# Tuning a nanobody against a bacterial cytochrome c

The target was a bacterial cytochrome c (mono- and diheme variants).

Target sequence: MKTLKRACTAAGLFTLAAGLALPLAGRAQERDPDDLIQRGRYLAQVASCNDCHTPGYFMSGGQVPETLWLTGDNFGWRGPWGTTYGSNLRLYLQNLSEEEWIRDARTLRRRPPMPWFNLNIMEEDDLRALYHYIRSLGEPGEPAPAYVPPDQEPATAYARFPSPPPGE

Starting nanobody, numbered sequentially along the chain: QVKLEESGGGLVQAGGSLRLSCAASGSTFRLFSMGWFRQAPGKEREFVADIMWGGGDTYYADSVKGRFTIYRDNYKNTVYLQMNSLKPEDTAVYYCNAVLWSTFITYWGQGTQVTVSS

A model of the two together, with the target as the first chain:
Amino acid sequence: MKTLKRACTAAGLFTLAAGLALPLAGRAQERDPDDLIQRGRYLAQVASCNDCHTPGYFMSGGQVPETLWLTGDNFGWRGPWGTTYGSNLRLYLQNLSEEEWIRDARTLRRRPPMPWFNLNIMEEDDLRALYHYIRSLGEPGEPAPAYVPPDQEPATAYARFPSPPPGE
Amino acid sequence: QVKLEESGGGLVQAGGSLRLSCAASGSTFRLFSMGWFRQAPGKEREFVADIMWGGGDTYYADSVKGRFTIYRDNYKNTVYLQMNSLKPEDTAVYYCNAVLWSTFITYWGQGTQVTVSS
């Protein structure tokens, strides 16, 4: 059969095929979006984002449906710094790119009780996970109330910080 | 215990500038958030500006925003209020205040008079 003469030619073709095996390495492994969302959901809980940014989360012991998570809260935190509110994070992040979010998280400053200093040191992959999780949540709803300076009384309910001991 | 001493007040013409200073003694300055309030004759004391600990957030009353700047120098244990484009309605006694974060006790200075003539 004339096919056997091509077997010697096939040895040359094998050498050429070995040169085509080069691109097996070097594909950067992108994170699975579901992995980011699962990680972000975990971080929103353990980093206490829900405690102040989800209505009723703190008082219910975390028994708030995820459909209401991170929509902001009308419950104020009042002290010598004025009255602050847990902002609507769904609304905040929908107006930022991932890159803008990471930059903001690294540099932002906030008033008590927001622990901005912990956010500033969060790992970049965890900040990405939070971004994708929060953006995967439903409609943002309305903004939380605006900051109230120390010489004004808020119109909302609030926790007052701190009081001296009674009587002395 | 903690003493706050304001200085830098005085008489200035409208459009002029002043810098108020408030020096803190008796405790570690890094432990304070610092602020300024003012009280015009016959009026209640009102918030002007404050600066949080750690080189943190600043906030300004609407009436002074863009004209006044608060900043602190932790080496000198001093907070400053730079007041630019002064108006006659800025005339008041200016009080420094400090909140000690370990106890949340609030301290007040004695005040410094600022008078802006037209």

All structures and changes in binding described here were computed, and none was checked by experiment.

## 1. Threonine 103 to valine

The first replacement exchanged a hydroxyl for a methyl group in the binder's CDR3. The contacts of Thr103 were unknown, because the starting design could not be placed reliably on the target.

Predicted affinity went down, so the starting design remained the parent, the design to beat. The mutant had no dependable pose either, leaving no contacts to explain the loss.

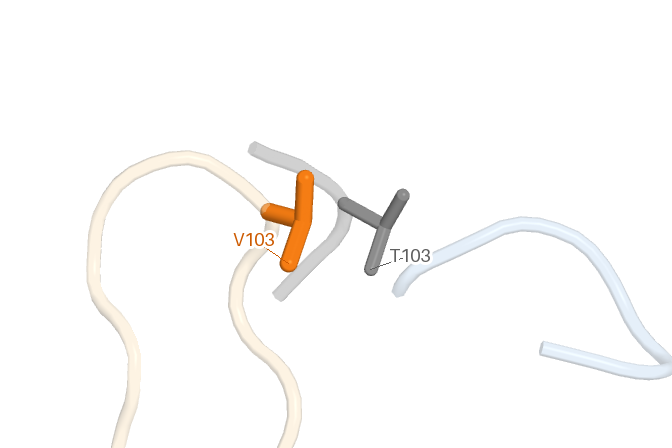
Threonine 103 to valine is shown with the old side chain gray and the new one orange; target residues, blue in close-ups, are too distant to appear here. Only one of the repeated predictions is pictured each time, with dashes for its possible hydrogen bonds; only those that persist from model to model count as bonds in the text.

## 2. Phenylalanine 104 to leucine

Next door in CDR3, Phe104, whose partners were also unknown, gave way to a smaller, nonaromatic side chain.

This seemed to hurt modelled binding, and the parent was kept. The ring may have offered useful packing surface, but the pose was too uncertain to show it.

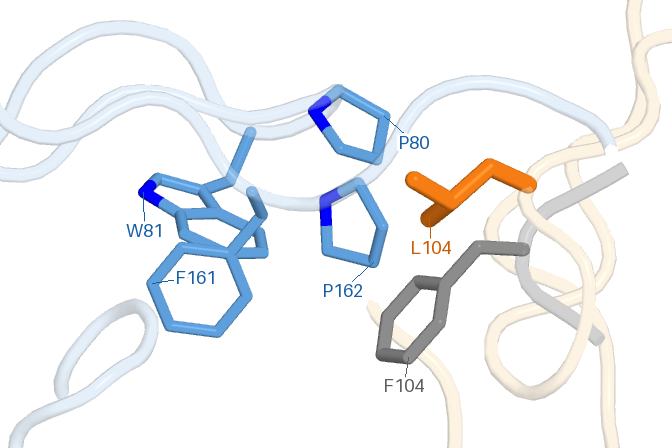
Phenylalanine 104 to leucine is shown near target Pro80, Trp81, Phe161 and Pro162.

## 3. Aspartate 50 to serine

This replacement removed a negative charge from CDR2, where Asp50 had no assignable contacts.

Given serine, the binder was expected to bind worse, so aspartate stayed. The mutant's placement was unresolved, and a role for the charge could only be guessed.

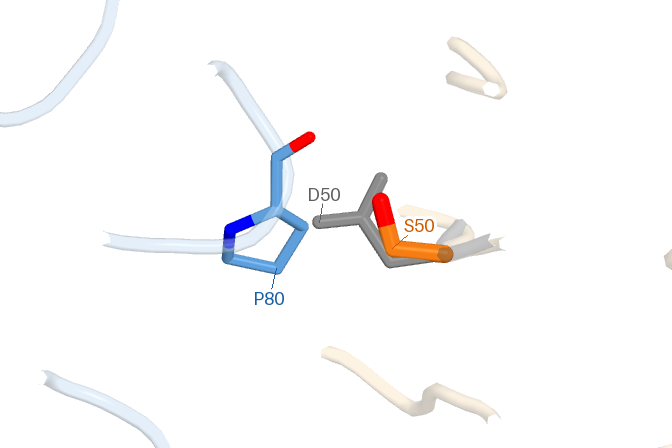
Aspartate 50 to serine is shown near target Pro80, with the old binder laid onto the new pose.

## 4. Aspartate 57 to glycine

Another CDR2 acid without known partners, Asp57, lost its side chain altogether.

The affinity prediction pointed down, and the parent stood. Again no reliable pose emerged. Either the lost charge or glycine's extra flexibility might have been responsible.

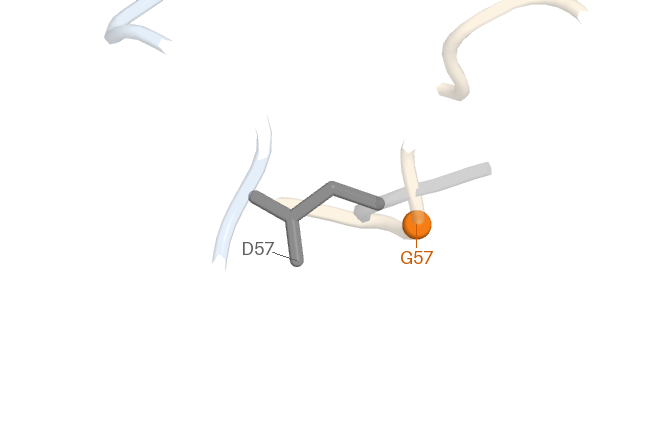
Aspartate 57 to glycine is shown with the old binder laid onto the new pose and no target residue close enough to draw.

## 5. Serine 33 to leucine

In CDR1, small, polar Ser33, likewise without defined contacts, became larger and hydrophobic.

The replacement appeared to help predicted binding, and this mutant became the parent. The binder now had a credible pose, with Leu33 against target Pro80. Leucine probably covered that nonpolar ring better than serine could.

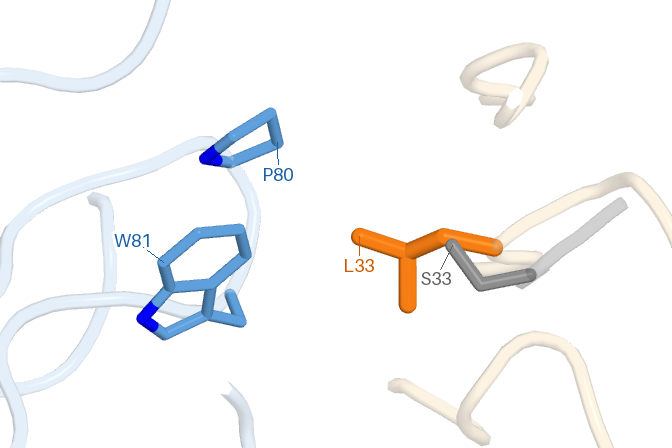
Serine 33 to leucine is shown beside target Pro80 and Trp81.

## 6. Tyrosine 59 to lysine

Tyr59 in CDR2 had rested against target Tyr147 and Pro149.

With lysine there, the binder was predicted to bind better, and the replacement was carried forward. Lys59 lay against target Arg111 and Tyr147, while binder Leu33 gained contact with target Trp81. Since lysine and arginine are both positive, the benefit plausibly came from packing by lysine's flexible hydrocarbon stem or from a small shift of the binder.

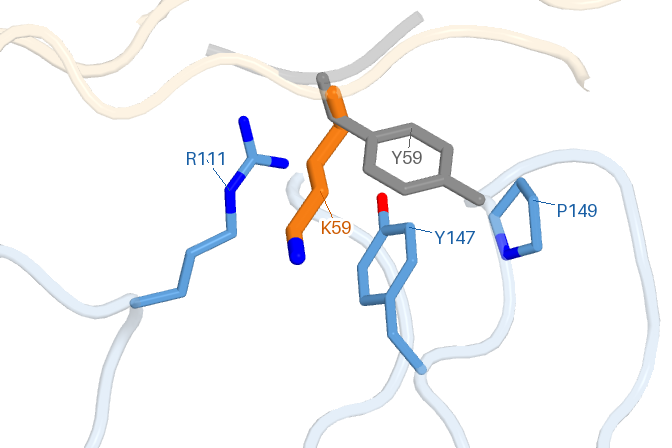
Tyrosine 59 to lysine is shown with target Arg111, Tyr147 and Pro149.

## 7. Isoleucine 51 to proline

Ile51 in CDR2 had only grazed target Arg111.

Predicted affinity fell sharply, and the parent was retained. The mutant could no longer be placed with confidence. Proline restricts the backbone and lacks an amide hydrogen, so it may have distorted the segment supporting CDR2.

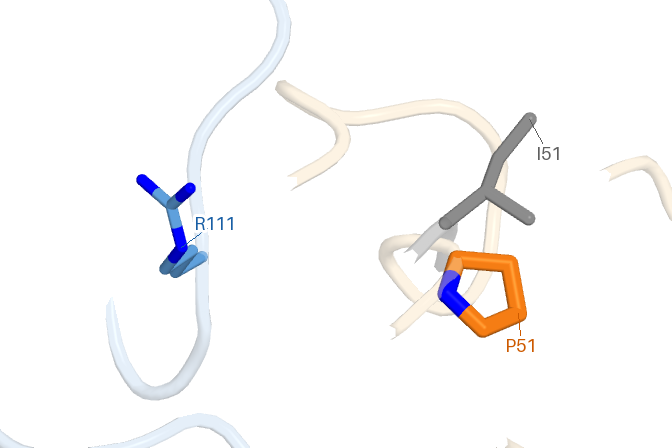
Isoleucine 51 to proline is shown near target Arg111.

## 8. Isoleucine 51 to leucine

The same Ile51, at the fringe of target Arg111, was exchanged for its isomer.

This seemed to improve computed binding, and Leu51 joined the parent. It still only brushed Arg111, but contacts appeared elsewhere: binder Phe32 met target Trp81, binder Phe37 met target Pro150, and binder Asp50 gained a backbone hydrogen bond to Arg111. Leucine may have preserved hydrophobic support for the loop while letting its neighbours settle differently.

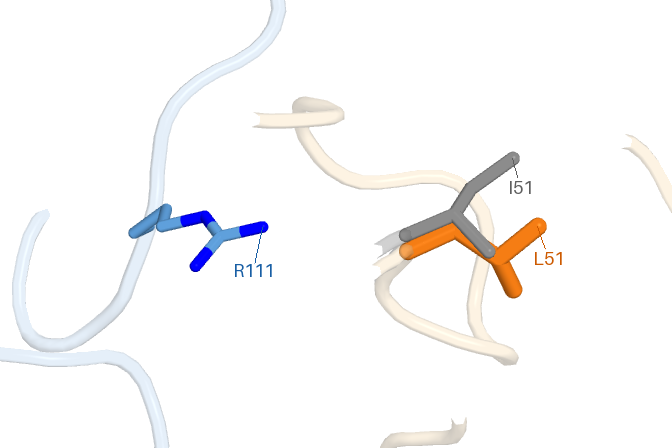
Isoleucine 51 to leucine is shown near target Arg111.

## 9. Leucine 51 to phenylalanine, glycine 54 to methionine, phenylalanine 104 to arginine

In CDR2, Leu51 and Gly54 had made glancing contact with target Arg111 and Trp116, respectively. In CDR3, Phe104 had leaned on target Pro162.

Given all three replacements, the binder was expected to bind far worse, and none was kept. No trustworthy pose remained. Crowding at position 51 or a charge on a nonpolar patch at 104 could have contributed, but the effects were inseparable.

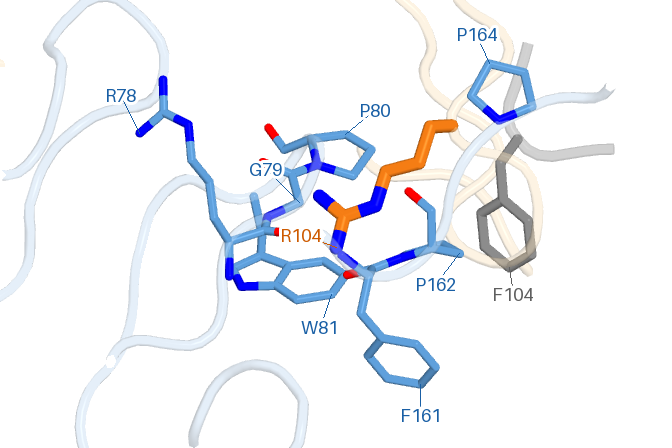
Phenylalanine 104 to arginine is shown near target residues including Trp81, Phe161 and Pro162, with the mutant laid onto the parent's pose.

## 10. Aspartate 50 to glutamate

Binder Asp50 had held target Arg111 through a salt bridge and a backbone hydrogen bond. Glutamate kept the charge and added one methylene group.

The change appeared to damage predicted binding badly and was discarded. The pose became uncertain. As serine had also lost ground here, the position probably needed both aspartate's charge and its short reach.

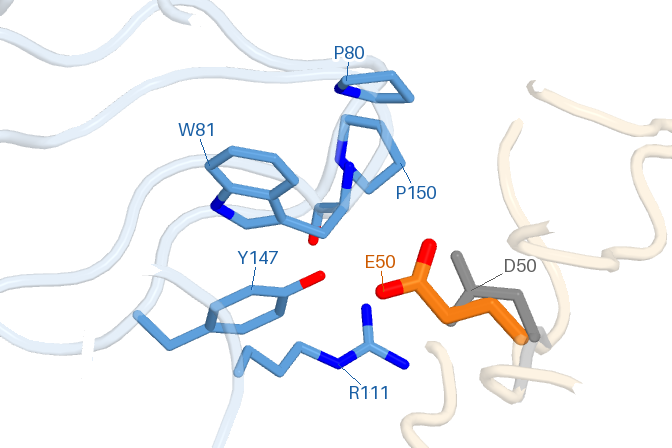
Aspartate 50 to glutamate is shown near target residues including Trp81, Arg111 and Tyr147, with the mutant laid onto the parent's pose.

## 11. Leucine 33 to serine, glycine 54 to lysine, isoleucine 105 to lysine

Binder Leu33 had covered target Pro80, binder Gly54 had skimmed target Trp116, and Ile105 in CDR3 had lain against target Glu168.

The affinity prediction came back lower, leaving the parent unchanged. Lys105 formed a salt bridge with Glu168, but Ser33 and Lys54 found no lasting partners, and binder Met52 lost contact with target Pro112. The lost packing apparently outweighed the new charge pair, although no single replacement could be blamed.

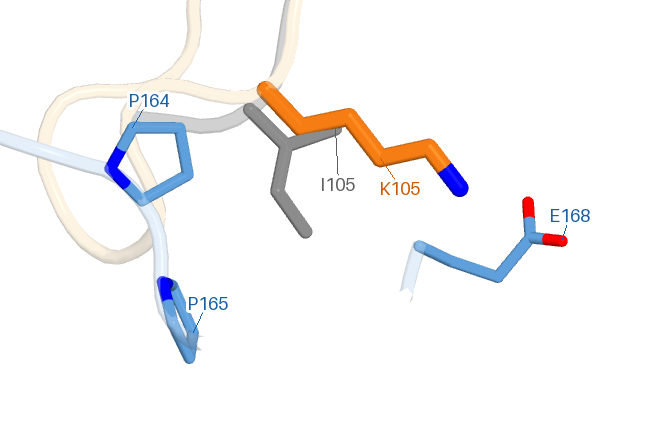
Isoleucine 105 to lysine is shown with target Pro164, Pro165 and Glu168.

## 12. Phenylalanine 32 to tyrosine

Phe32 in CDR1 had sat against target Trp81. Tyrosine added a hydroxyl to its ring.

This seemed to weaken modelled binding, so phenylalanine stayed. Tyr32 made no consistent target contact, and binder Met52 and Trp53 met Trp81 instead. Backbone hydrogen bonds from binder Asp50 to target Arg111 and from binder Gly55 to target Arg109 disappeared. The polar hydroxyl probably suited this nonpolar spot poorly and shifted the loops.

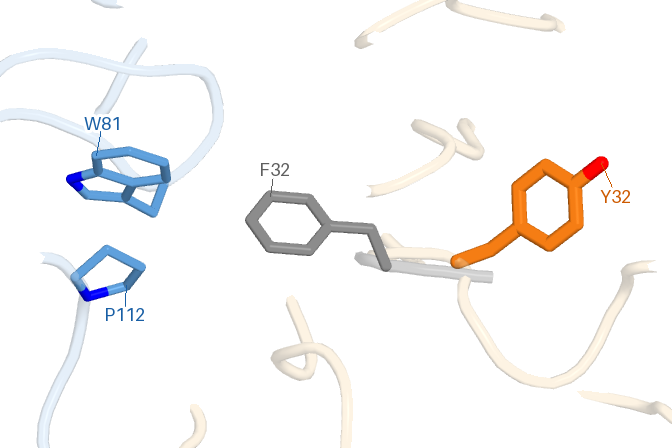
Phenylalanine 32 to tyrosine is shown with target Trp81 and Pro112.

## 13. Glycine 54 to methionine, glycine 55 to alanine, aspartate 57 to glutamate

All three positions lay in CDR2. Gly54 had scarcely reached target Trp116, and Gly55 had made a backbone hydrogen bond to target Arg109. Asp57 had contacted target Arg109 and Arg110, bonding to the latter backbone to backbone.

With these replacements, the binder was predicted to bind better, and it became the parent. Glu57 lay along target Arg109 and Arg111 and formed a salt bridge with Arg111. Ala55 nestled against Arg109 and Trp116, while Met54 only grazed Trp116. Binder Asp50 lost its backbone hydrogen bond to Arg111. The longer acid and the added methyl group may have more than compensated, but neither was tested alone.

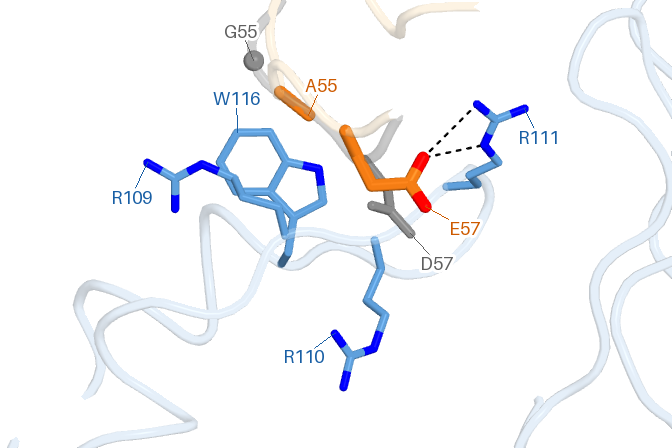
Aspartate 57 to glutamate and glycine 55 to alanine are shown with target Arg109, Arg110, Arg111 and Trp116.

## 14. Threonine 58 to valine

Thr58 in CDR2 had made only marginal contact with target Arg111.

Predicted affinity was essentially flat, and the parent was kept. Val58 touched Arg111 just as lightly, suggesting that the hydroxyl contributed little.

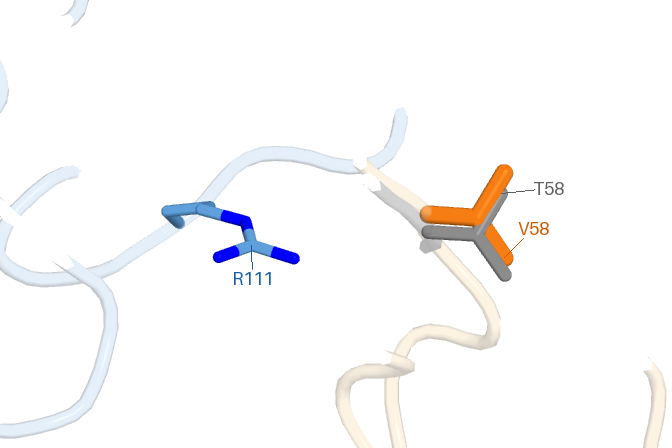
Threonine 58 to valine is shown near target Arg111.

## 15. Glutamate 57 to valine

Binder Glu57 had stretched along target Arg109 and Arg111, pairing its charge with the latter.

Given valine, the binder was expected to bind much worse, so glutamate stayed. The mutant had no reliable pose. A short, neutral side chain could not form the salt bridge, and the earlier loss with glycine also suggested that this position favored an acid.

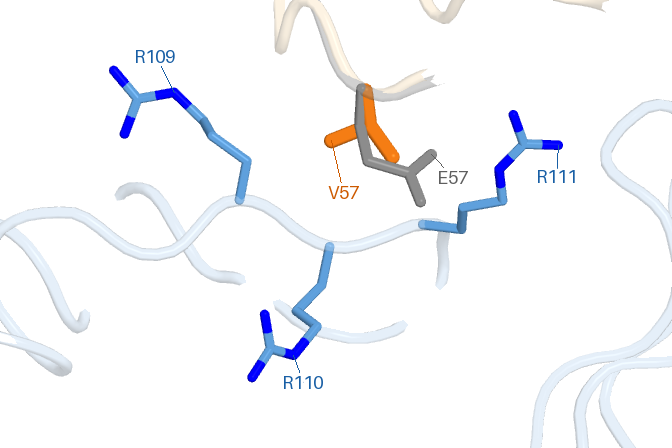
Glutamate 57 to valine is shown with target Arg109, Arg110 and Arg111, with the mutant laid onto the parent's pose.

## What the predictions favored

The best design was mutant 13, whose predicted binding was far better than the start's and whose interface was modelled with confidence. It carried the new residues Leu33, Leu51, Met54, Ala55, Glu57 and Lys59.

Final sequence: QVKLEESGGGLVQAGGSLRLSCAASGSTFRLFLMGWFRQAPGKEREFVADLMWMAGETKYADSVKGRFTIYRDNYKNTVYLQMNSLKPEDTAVYYCNAVLWSTFITYWGQGTQVTVSS

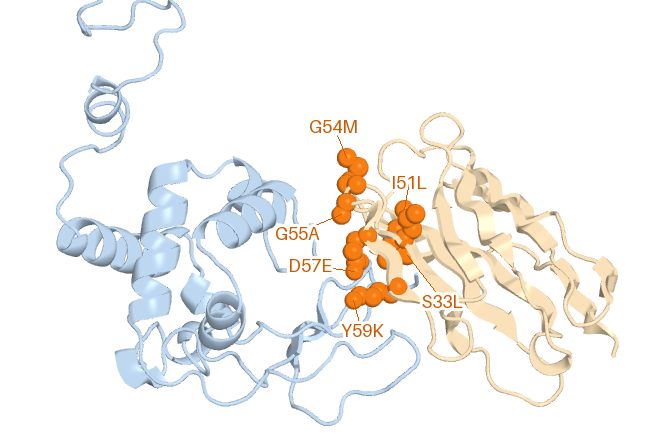
The whole final complex is shown with the target pale blue, the binder pale orange and the side chains that differ from the start as orange spheres.

The target offered mostly loops rich in proline and arginine. Around its Arg111, the predictions favored two binder acids, a short aspartate at 50 and a glutamate at 57, the latter introduced together with Met54 and Ala55. Binder Met52 and Lys59 added packing around that arginine, and Ala55 fitted against target Arg109 and Trp116.

Elsewhere they favored nonpolar binder side chains: Leu33 and Val99 on target Pro80, Phe32 on target Trp81 and Pro112, and Phe104 on target Pro162. Binder Ile105 met target Glu168, and framework Phe47 covered target Pro149 to Asp151. Leucine was preferred at binder position 51, probably as loop support. The roles of Phe47, Met52 and Val99 rested on modelled contacts alone.

The predictions argued against removing either acid, lengthening Asp50, placing proline at 51 or adding a hydroxyl to Phe32. More tentatively, they disfavored valine at 103, losing the ring at 104, and giving up nonpolar packing for a new salt bridge.